Mutations in a nanobody modelled against an AsnC family regulator

The target is an AsnC family transcriptional regulator from Klebsiella pneumoniae.

Target sequence: MGLTSPSTAERVKRLEVRGVIQGYGARVNLAALGYSLQALVRVRPLPGLLQKVDKYIQAMPECIESDKVTGEDCFVMRLVVRDIAQLDTLLDGLAEYAQCNTSVVKSSPVKRRLPPL

Starting nanobody, numbered sequentially along the chain: EVQLVESGGGLVQAGGSLRLSCAASGSISSIKGAGWYRQAPGKQRVVVASILDDGSAFYSNSVKGRFTISRDNAKNTVYLQMNSLKPEDTAVYYCWLYDSNGNNYWGQGTQVTVSS

Predicted structure:
Amino acid sequence: MGLTSPSTAERVKRLEVRGVIQGYGARVNLAALGYSLQALVRVRPLPGLLQKVDKYIQAMPECIESDKVTGEDCFVMRLVVRDIAQLDTLLDGLAEYAQCNTSVVKSSPVKRRLPPL
Amino acid sequence: EVQLVESGGGLVQAGGSLRLSCAASGSISSIKGAGWYRQAPGKQRVVVASILDDGSAFYSNSVKGRFTISRDNAKNTVYLQMNSLKPEDTAVYYCWLYDSNGNNYWGQGTQVTVSS
């Protein structure tokens, strides 16, 4: 116990300097902007196309997150779209390079949050 | 603040050509990916072409063989050369860039009108 404790602002700043806090942002209601549909898509590149698919996904603004996962050299991505027709169009664009397994999101009962610290 | 400015749109007769430019103003790290999207009247915005930092380019089937996307990294500028234009190509064309810091940028759009 010291003679004074750092303020909340001082503690936040130290986390920023240490790189623990990497930034700030707004949480946006995408449905209010007309993005009424989200899909989780597992993407399995065709033989020899892993790097091309990786780059293709990076160039899709409808993809709001993507991870390269272990196993069969798959990617898992989250797409946000306005309707099923738009989703079909995006997946058709990938069909030349990859097989896709698509699940439409029904609800998201757990929002992104920190783990126990 | 980074802004994207599209230029090169306009009215052209079918069979003609246009070249769109998209220039980023302000400080941008480096372009990892870029693309052109279009929105026809009453339709949703759809991809036309995209290009990555390794030069790989991707095209929608409706424009393959007619459109060419390119980039000039020194100028932070992306181009879309549109040849053999058809009335179906009439739309507002939007530029999209993705930088190395994970930031996305969209332009305000430029109108392309192709008369028959």

All structures and binding outcomes here are computer predictions, with no experimental measurement behind them.

The first variant carries D53N in CDR2 and Y98P in CDR3, and ranks worse than the starting nanobody. It removes a negative charge and replaces an aromatic side chain with proline. Neither sequence can be placed reliably on the target, so contacts cannot explain the difference. The starting sequence remains the current lead.

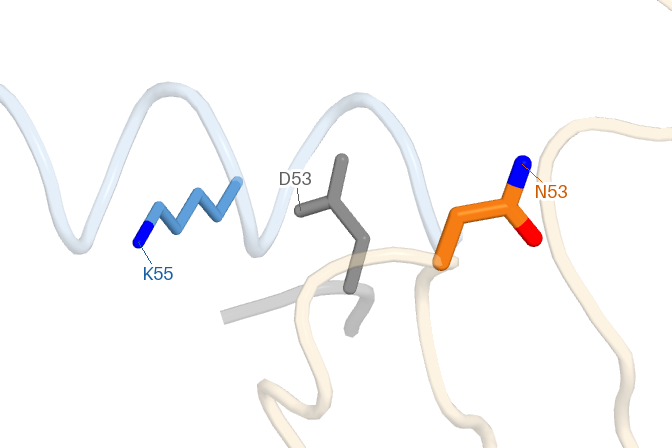
The nanobody mutation D53N near target K55, with the old side chain in gray, the new one in orange and the target in blue. Dashes in these pictures mark polar contacts in a single prediction; the discussion ignores those that don't recur across predictions.

With L52V and S56T, both in CDR2, the nanobody ranks better. A defined binding pose emerges, in which V52 rests against target K55 and T56 grazes target K52 and K55. Lysine has a hydrocarbon stem beneath its charged tip, which a compact valine may cover well, although the two mutations are not separated. This variant becomes the current lead.

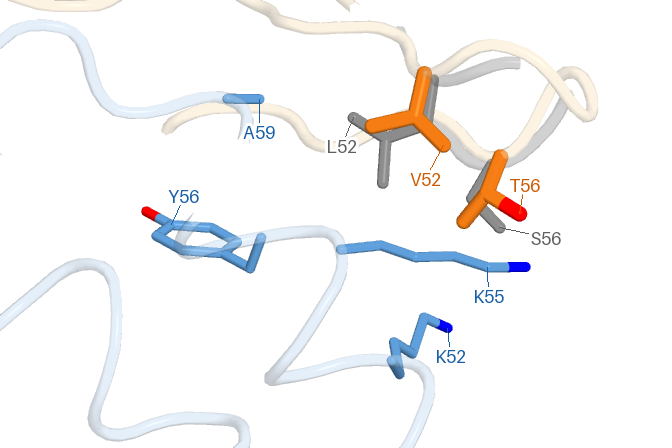
L52V and S56T beside target K52, K55, Y56 and A59.

Combining K32R, D54W and F58S gives a variant that ranks far worse. In the current lead, nanobody K32 brushes target Q58, D54 forms a salt bridge with target K55, and F58 lies against target K52, Y56 and Y97. The variant has no dependable pose. Losing both a charge pair and an aromatic contact is a likelier cause than the conservative change to arginine.

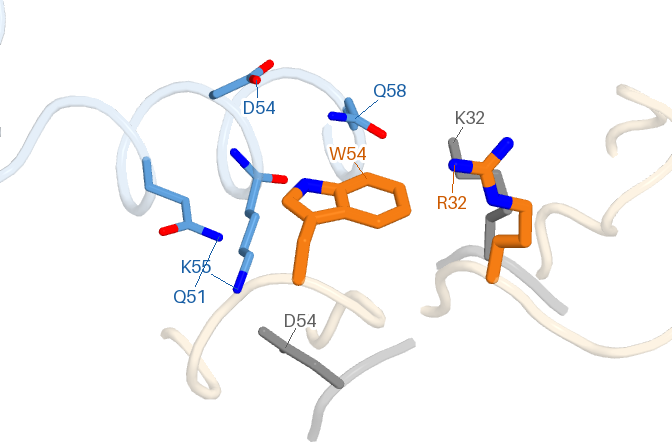
D54W and K32R laid onto the earlier design's pose, near target Q51, D54, K55 and Q58.

The set D54P, F58I and Y98Q also ranks far worse. Proline cannot pair with target K55 and constrains the CDR2 backbone, while isoleucine offers the target's tyrosines no flat ring. Nanobody Y98 had only a marginal contact with target Q58, so the CDR2 mutations are the stronger suspects for the loss of a defined pose.

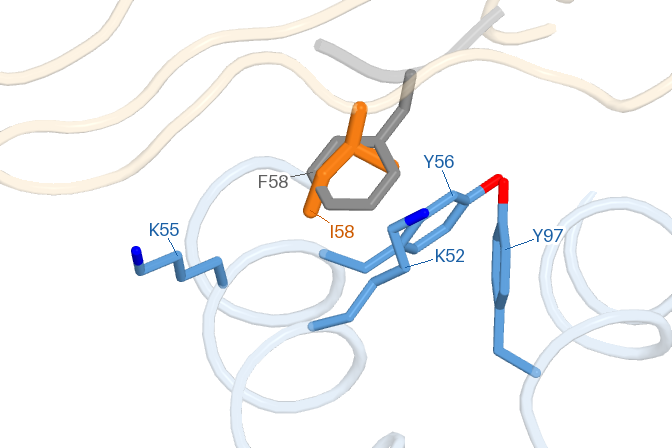
F58I with target K52, K55, Y56 and Y97.

V52M, D54Q and W96R together rank far worse than the current lead. Nanobody W96, in CDR3, normally covers target A59 and P61, a nonpolar patch that seems a poor setting for arginine. The other two mutations lengthen one side chain facing target K55 and neutralize another. The placement becomes uncertain, and any of the three could be responsible.

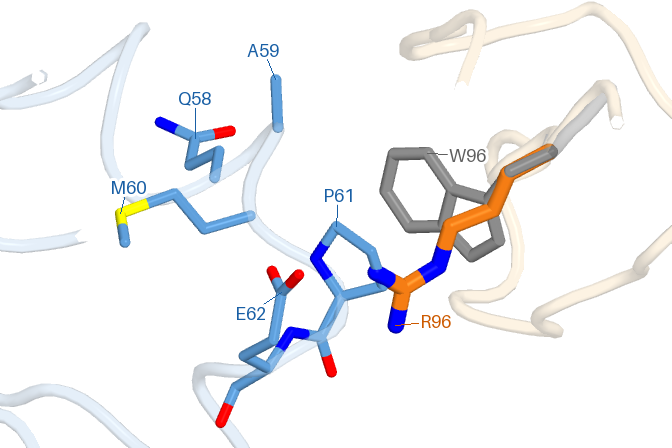
W96R laid onto the earlier design's pose, near target Q58, A59, P61 and E62.

The pair S50T and F58V ranks worse, and the model no longer settles on a pose. Nanobody S50 only skims target A59, and threonine adds just a methyl group there. Valine probably falls short of the surface that F58 covers on target K52, Y56 and Y97.

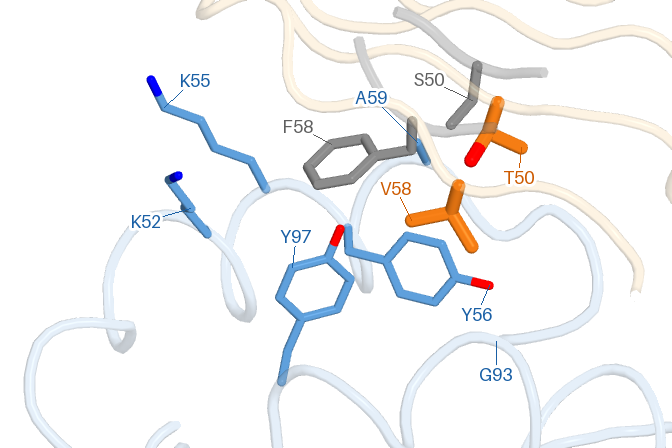
F58V and S50T near target K52, Y56, A59 and Y97.

A variant with F58W and Y98N ranks worse and likewise lacks a reliable pose. Tryptophan keeps an aromatic side chain at nanobody position 58, but its larger ring system may not fit against the target's tyrosines. The simultaneous removal of the Y98 ring near target Q58 leaves that inference open.

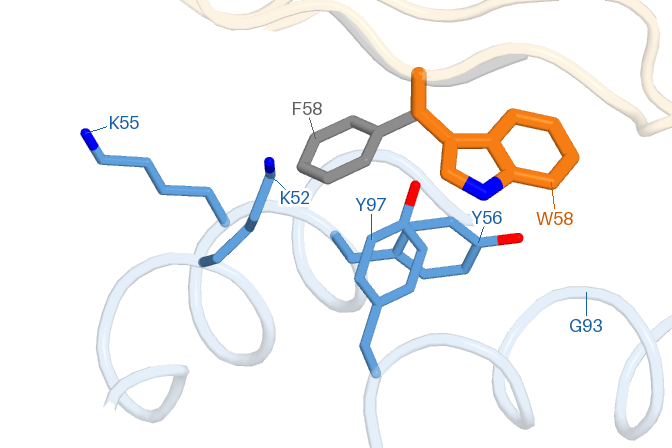
F58W laid onto the earlier design's pose, beside target K52, K55, Y56 and Y97.

When V52I is paired with F58Y, the design ranks far worse. These mutations add only a methyl group beside target K55 and a hydroxyl near target K52, Y56 and Y97, yet the complex is no longer well defined. The fit of CDR2 may be tight, though it is unclear which addition matters.

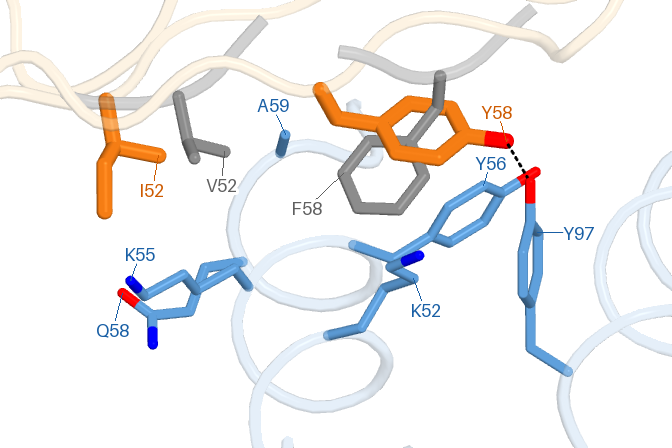
F58Y and V52I near target K52, K55, Y56, A59 and Y97.

A57T and N104V leave the ranking about the same. Neither nanobody position makes a consistent contact with the target before or after mutation. Elsewhere, framework residue Y37 gains contact and a hydrogen bond with target E62, without an evident benefit. The current lead still carries only L52V and S56T.

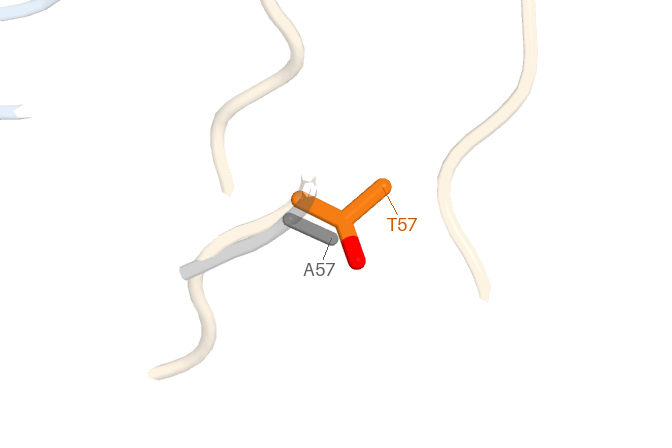
A57T, with no target residue close enough to be drawn.

The variant bearing V52S and D54W ranks far worse. Both mutations alter nanobody residues that hold target K55: serine gives up the nonpolar surface of valine, and tryptophan replaces the complementary charge with bulk. This double loss plausibly explains why no clear pose remains.

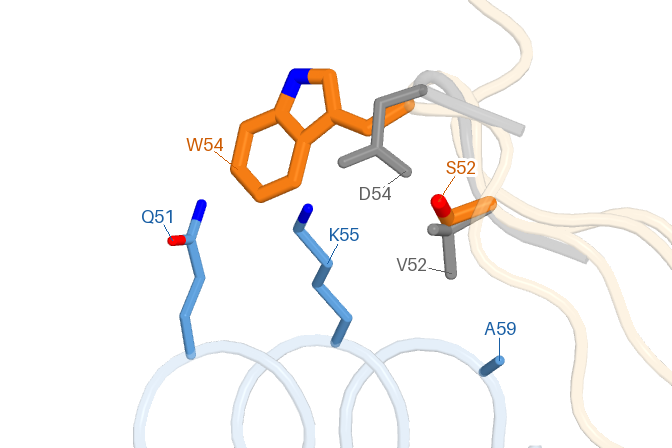
D54W and V52S laid onto the earlier design's pose, near target Q51, K55 and A59.

Introducing A34G in CDR1 and T56Q in CDR2 makes the nanobody rank better. Position 34 stays off the target, and Q56 grazes target K52 and K55 much as threonine did. The differences lie elsewhere: nanobody K32 gains a hydrogen bond to target Q58 and Y98 settles against target A59, while D54 loses close packing with target K55 but keeps its salt bridge. A small adjustment of the loops, perhaps permitted by glycine, could account for this. Both mutations enter the current lead.

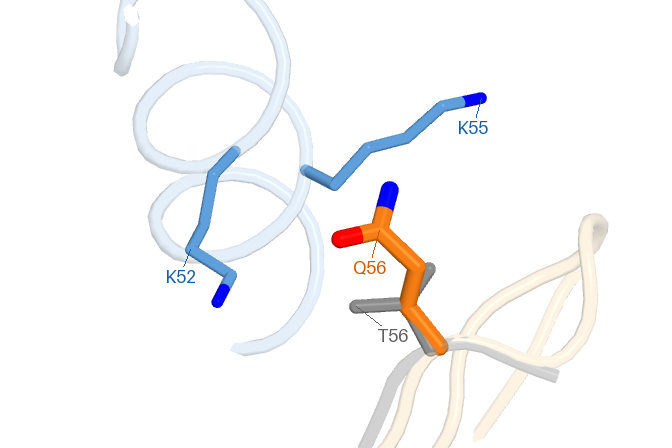
T56Q beside target K52 and K55.

D53S with F58V ranks far worse. In the current lead, nanobody D53 also forms a salt bridge with target K55, and F58 spans target K52, K55, Y56 and Y97. Serine removes the charge and valine removes the ring, and the variant cannot be positioned with confidence.

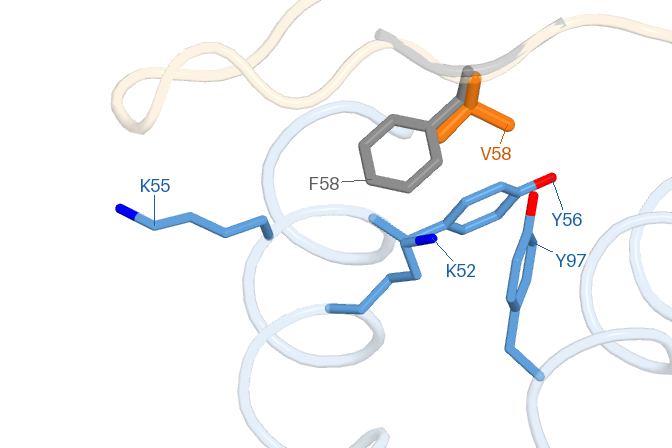
F58V laid onto the earlier design's pose, with target K52, K55, Y56 and Y97.

Next, V52A and F58L give a design that ranks far worse. Both nanobody positions stay nonpolar, but the pose becomes unreliable. Alanine may be too short to reach target K55, and leucine lacks a flat face for target Y56 and Y97, suggesting that shape matters as well as hydrophobicity.

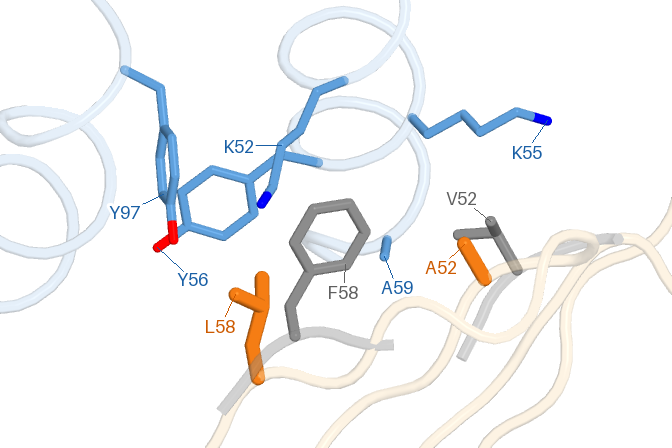
F58L and V52A near target K52, K55, Y56, A59 and Y97.

The combination of S50M and F58Y ranks worse. Here the pose survives. Nanobody M50 reaches target Y56 and A59, where serine only skimmed A59. Nanobody Y58 keeps the ring contacts with target K52, Y56 and Y97 and donates a hydrogen bond to the K52 backbone, but no longer lies against K55. The bond between nanobody Y37 and target E62 also reappears. The contacts do not readily explain the decline, and the added ones are no guarantee of stronger predicted binding.

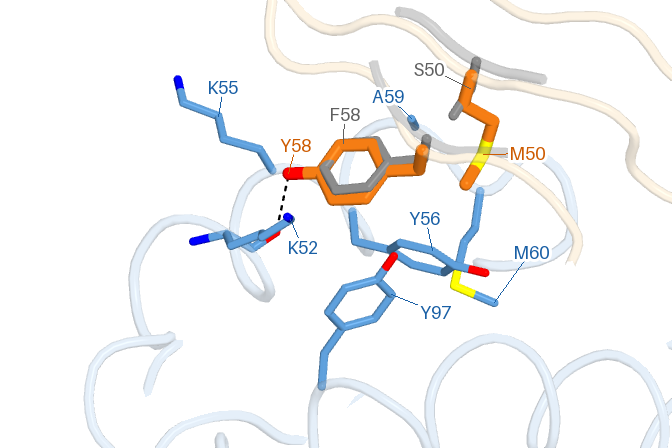
F58Y and S50M with target K52, K55, Y56, A59 and Y97.

Pairing D53S with F58A ranks far worse, with no trustworthy pose. As with D53S and F58V, the nanobody gives up a salt bridge to target K55 along with the ring that meets target Y56 and Y97. Because both variants contain D53S, the cost cannot be divided between the two positions.

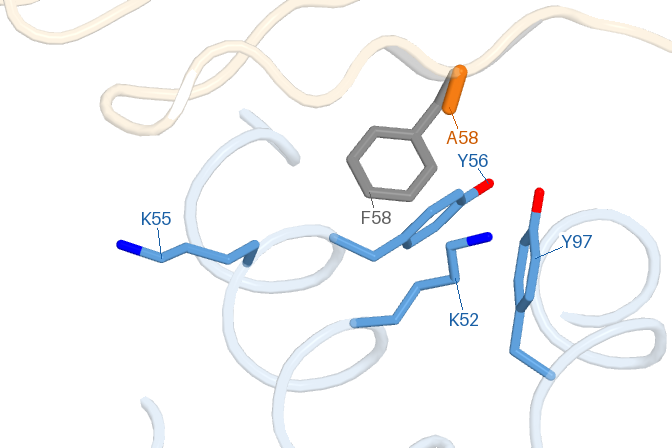
F58A laid onto the earlier design's pose, near target K52, K55, Y56 and Y97.

The triple mutation G33A, Y98R and N104V ranks better. Nanobody A33 now lightly meets target Q58 and A59, which glycine did not reach, and V104 brushes target P61. R98 exchanges the tyrosine's packing against target Q58 and A59 for a hydrogen bond to the Q58 backbone. Nanobody K32 loses its bond to Q58, while Y37 engages target E62. Since N104V and the Y37 contact appeared earlier without benefit, positions 33 and 98 are the likelier contributors. All three mutations are carried into the current lead.

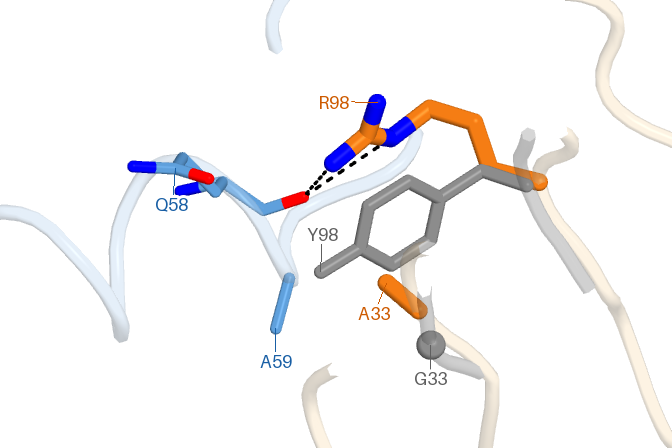
Y98R and G33A beside target Q58 and A59.

With S50D and R98S, the design ranks far worse and loses its defined pose. Serine is probably too short to reach the backbone of target Q58 as arginine does. Aspartate at nanobody position 50 would also put a charge beside the nonpolar target A59, where shedding water is costly.

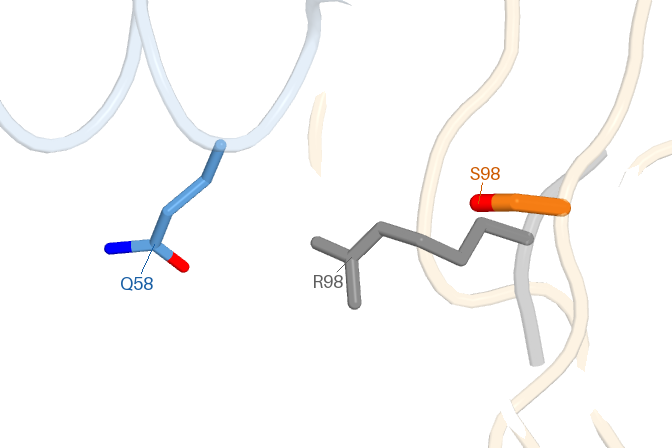
R98S near target Q58.

V52A combined with D54K ranks far worse. Nanobody V52 lies against both target K55 and A59 in the current lead, and alanine would cover less of them. Lysine at position 54 turns a salt bridge with target K55 into a likely repulsion. No stable placement is predicted.

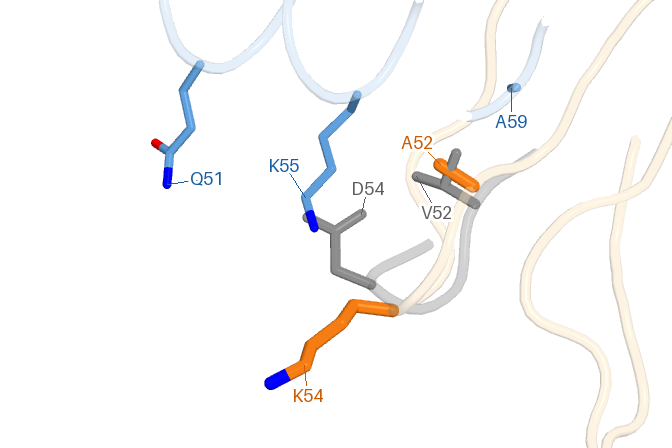
V52A and D54K near target Q51, K55 and A59.

The CDR3 mutations R98K and G102E yield a variant that ranks better. Nanobody K98 preserves the hydrogen bond to the backbone of target Q58, and position 102 remains away from the target. Meanwhile, nanobody A33 sits more firmly against target A59 and D54 regains close contact with target K55. The gain may reflect slightly better seating of the loops, and cannot be assigned to either mutation alone. Both are retained.

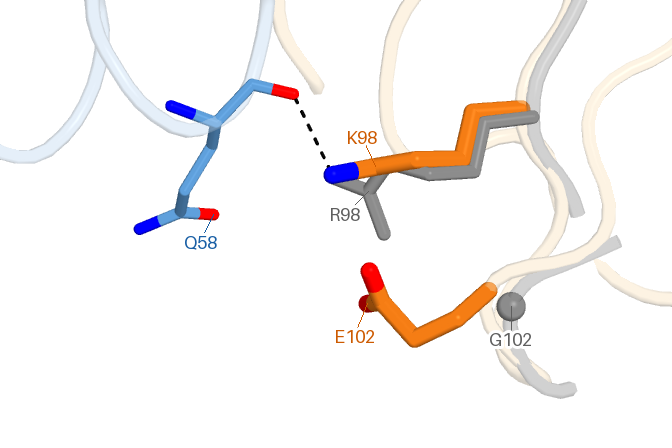
R98K and G102E, with target Q58.

This variant is the best overall. It carries G33A, A34G, L52V, S56Q, Y98K, G102E and N104V relative to the starting nanobody and ranks far better than it, although the predicted interface is only moderately confident.

Final sequence: EVQLVESGGGLVQAGGSLRLSCAASGSISSIKAGGWYRQAPGKQRVVVASIVDDGQAFYSNSVKGRFTISRDNAKNTVYLQMNSLKPEDTAVYYCWLKDSNENVYWGQGTQVTVSS

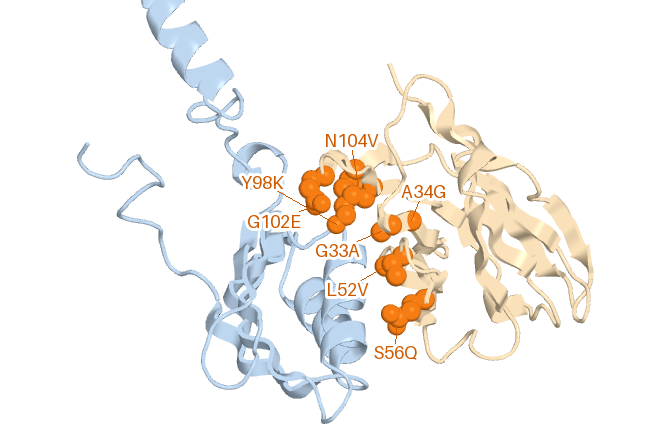
The final complex, with the target in pale blue, the nanobody in pale orange and the side chains that differ from the start as orange spheres.

The predictions favor a binder that covers the target helix bearing K52, K55, Y56, Q58 and A59, together with nearby loops. Target K55 is best met by a compact valine at nanobody position 52 and aspartates at 53 and 54, while phenylalanine at 58 spans target K52, K55, Y56 and Y97. Nonpolar side chains suit target A59 and P61, with nanobody A33 and W96 at the former and W96 and W106 at the latter. A long hydrogen bond donor at position 98, lysine or arginine, reaches the backbone of target Q58. The framework adds a hydrogen bond from Y37 to target E62 and a salt bridge from K64 to target E96.

The predictions disfavor removing or reversing the negative charges near target K55, replacing nanobody V52 or F58 even with similar residues, enlarging S50, and placing a charge against the target's A59 and P61 patch. Every variant contains several mutations, so these preferences are inferred from combinations, with the most consistent support at nanobody positions 52, 54 and 58.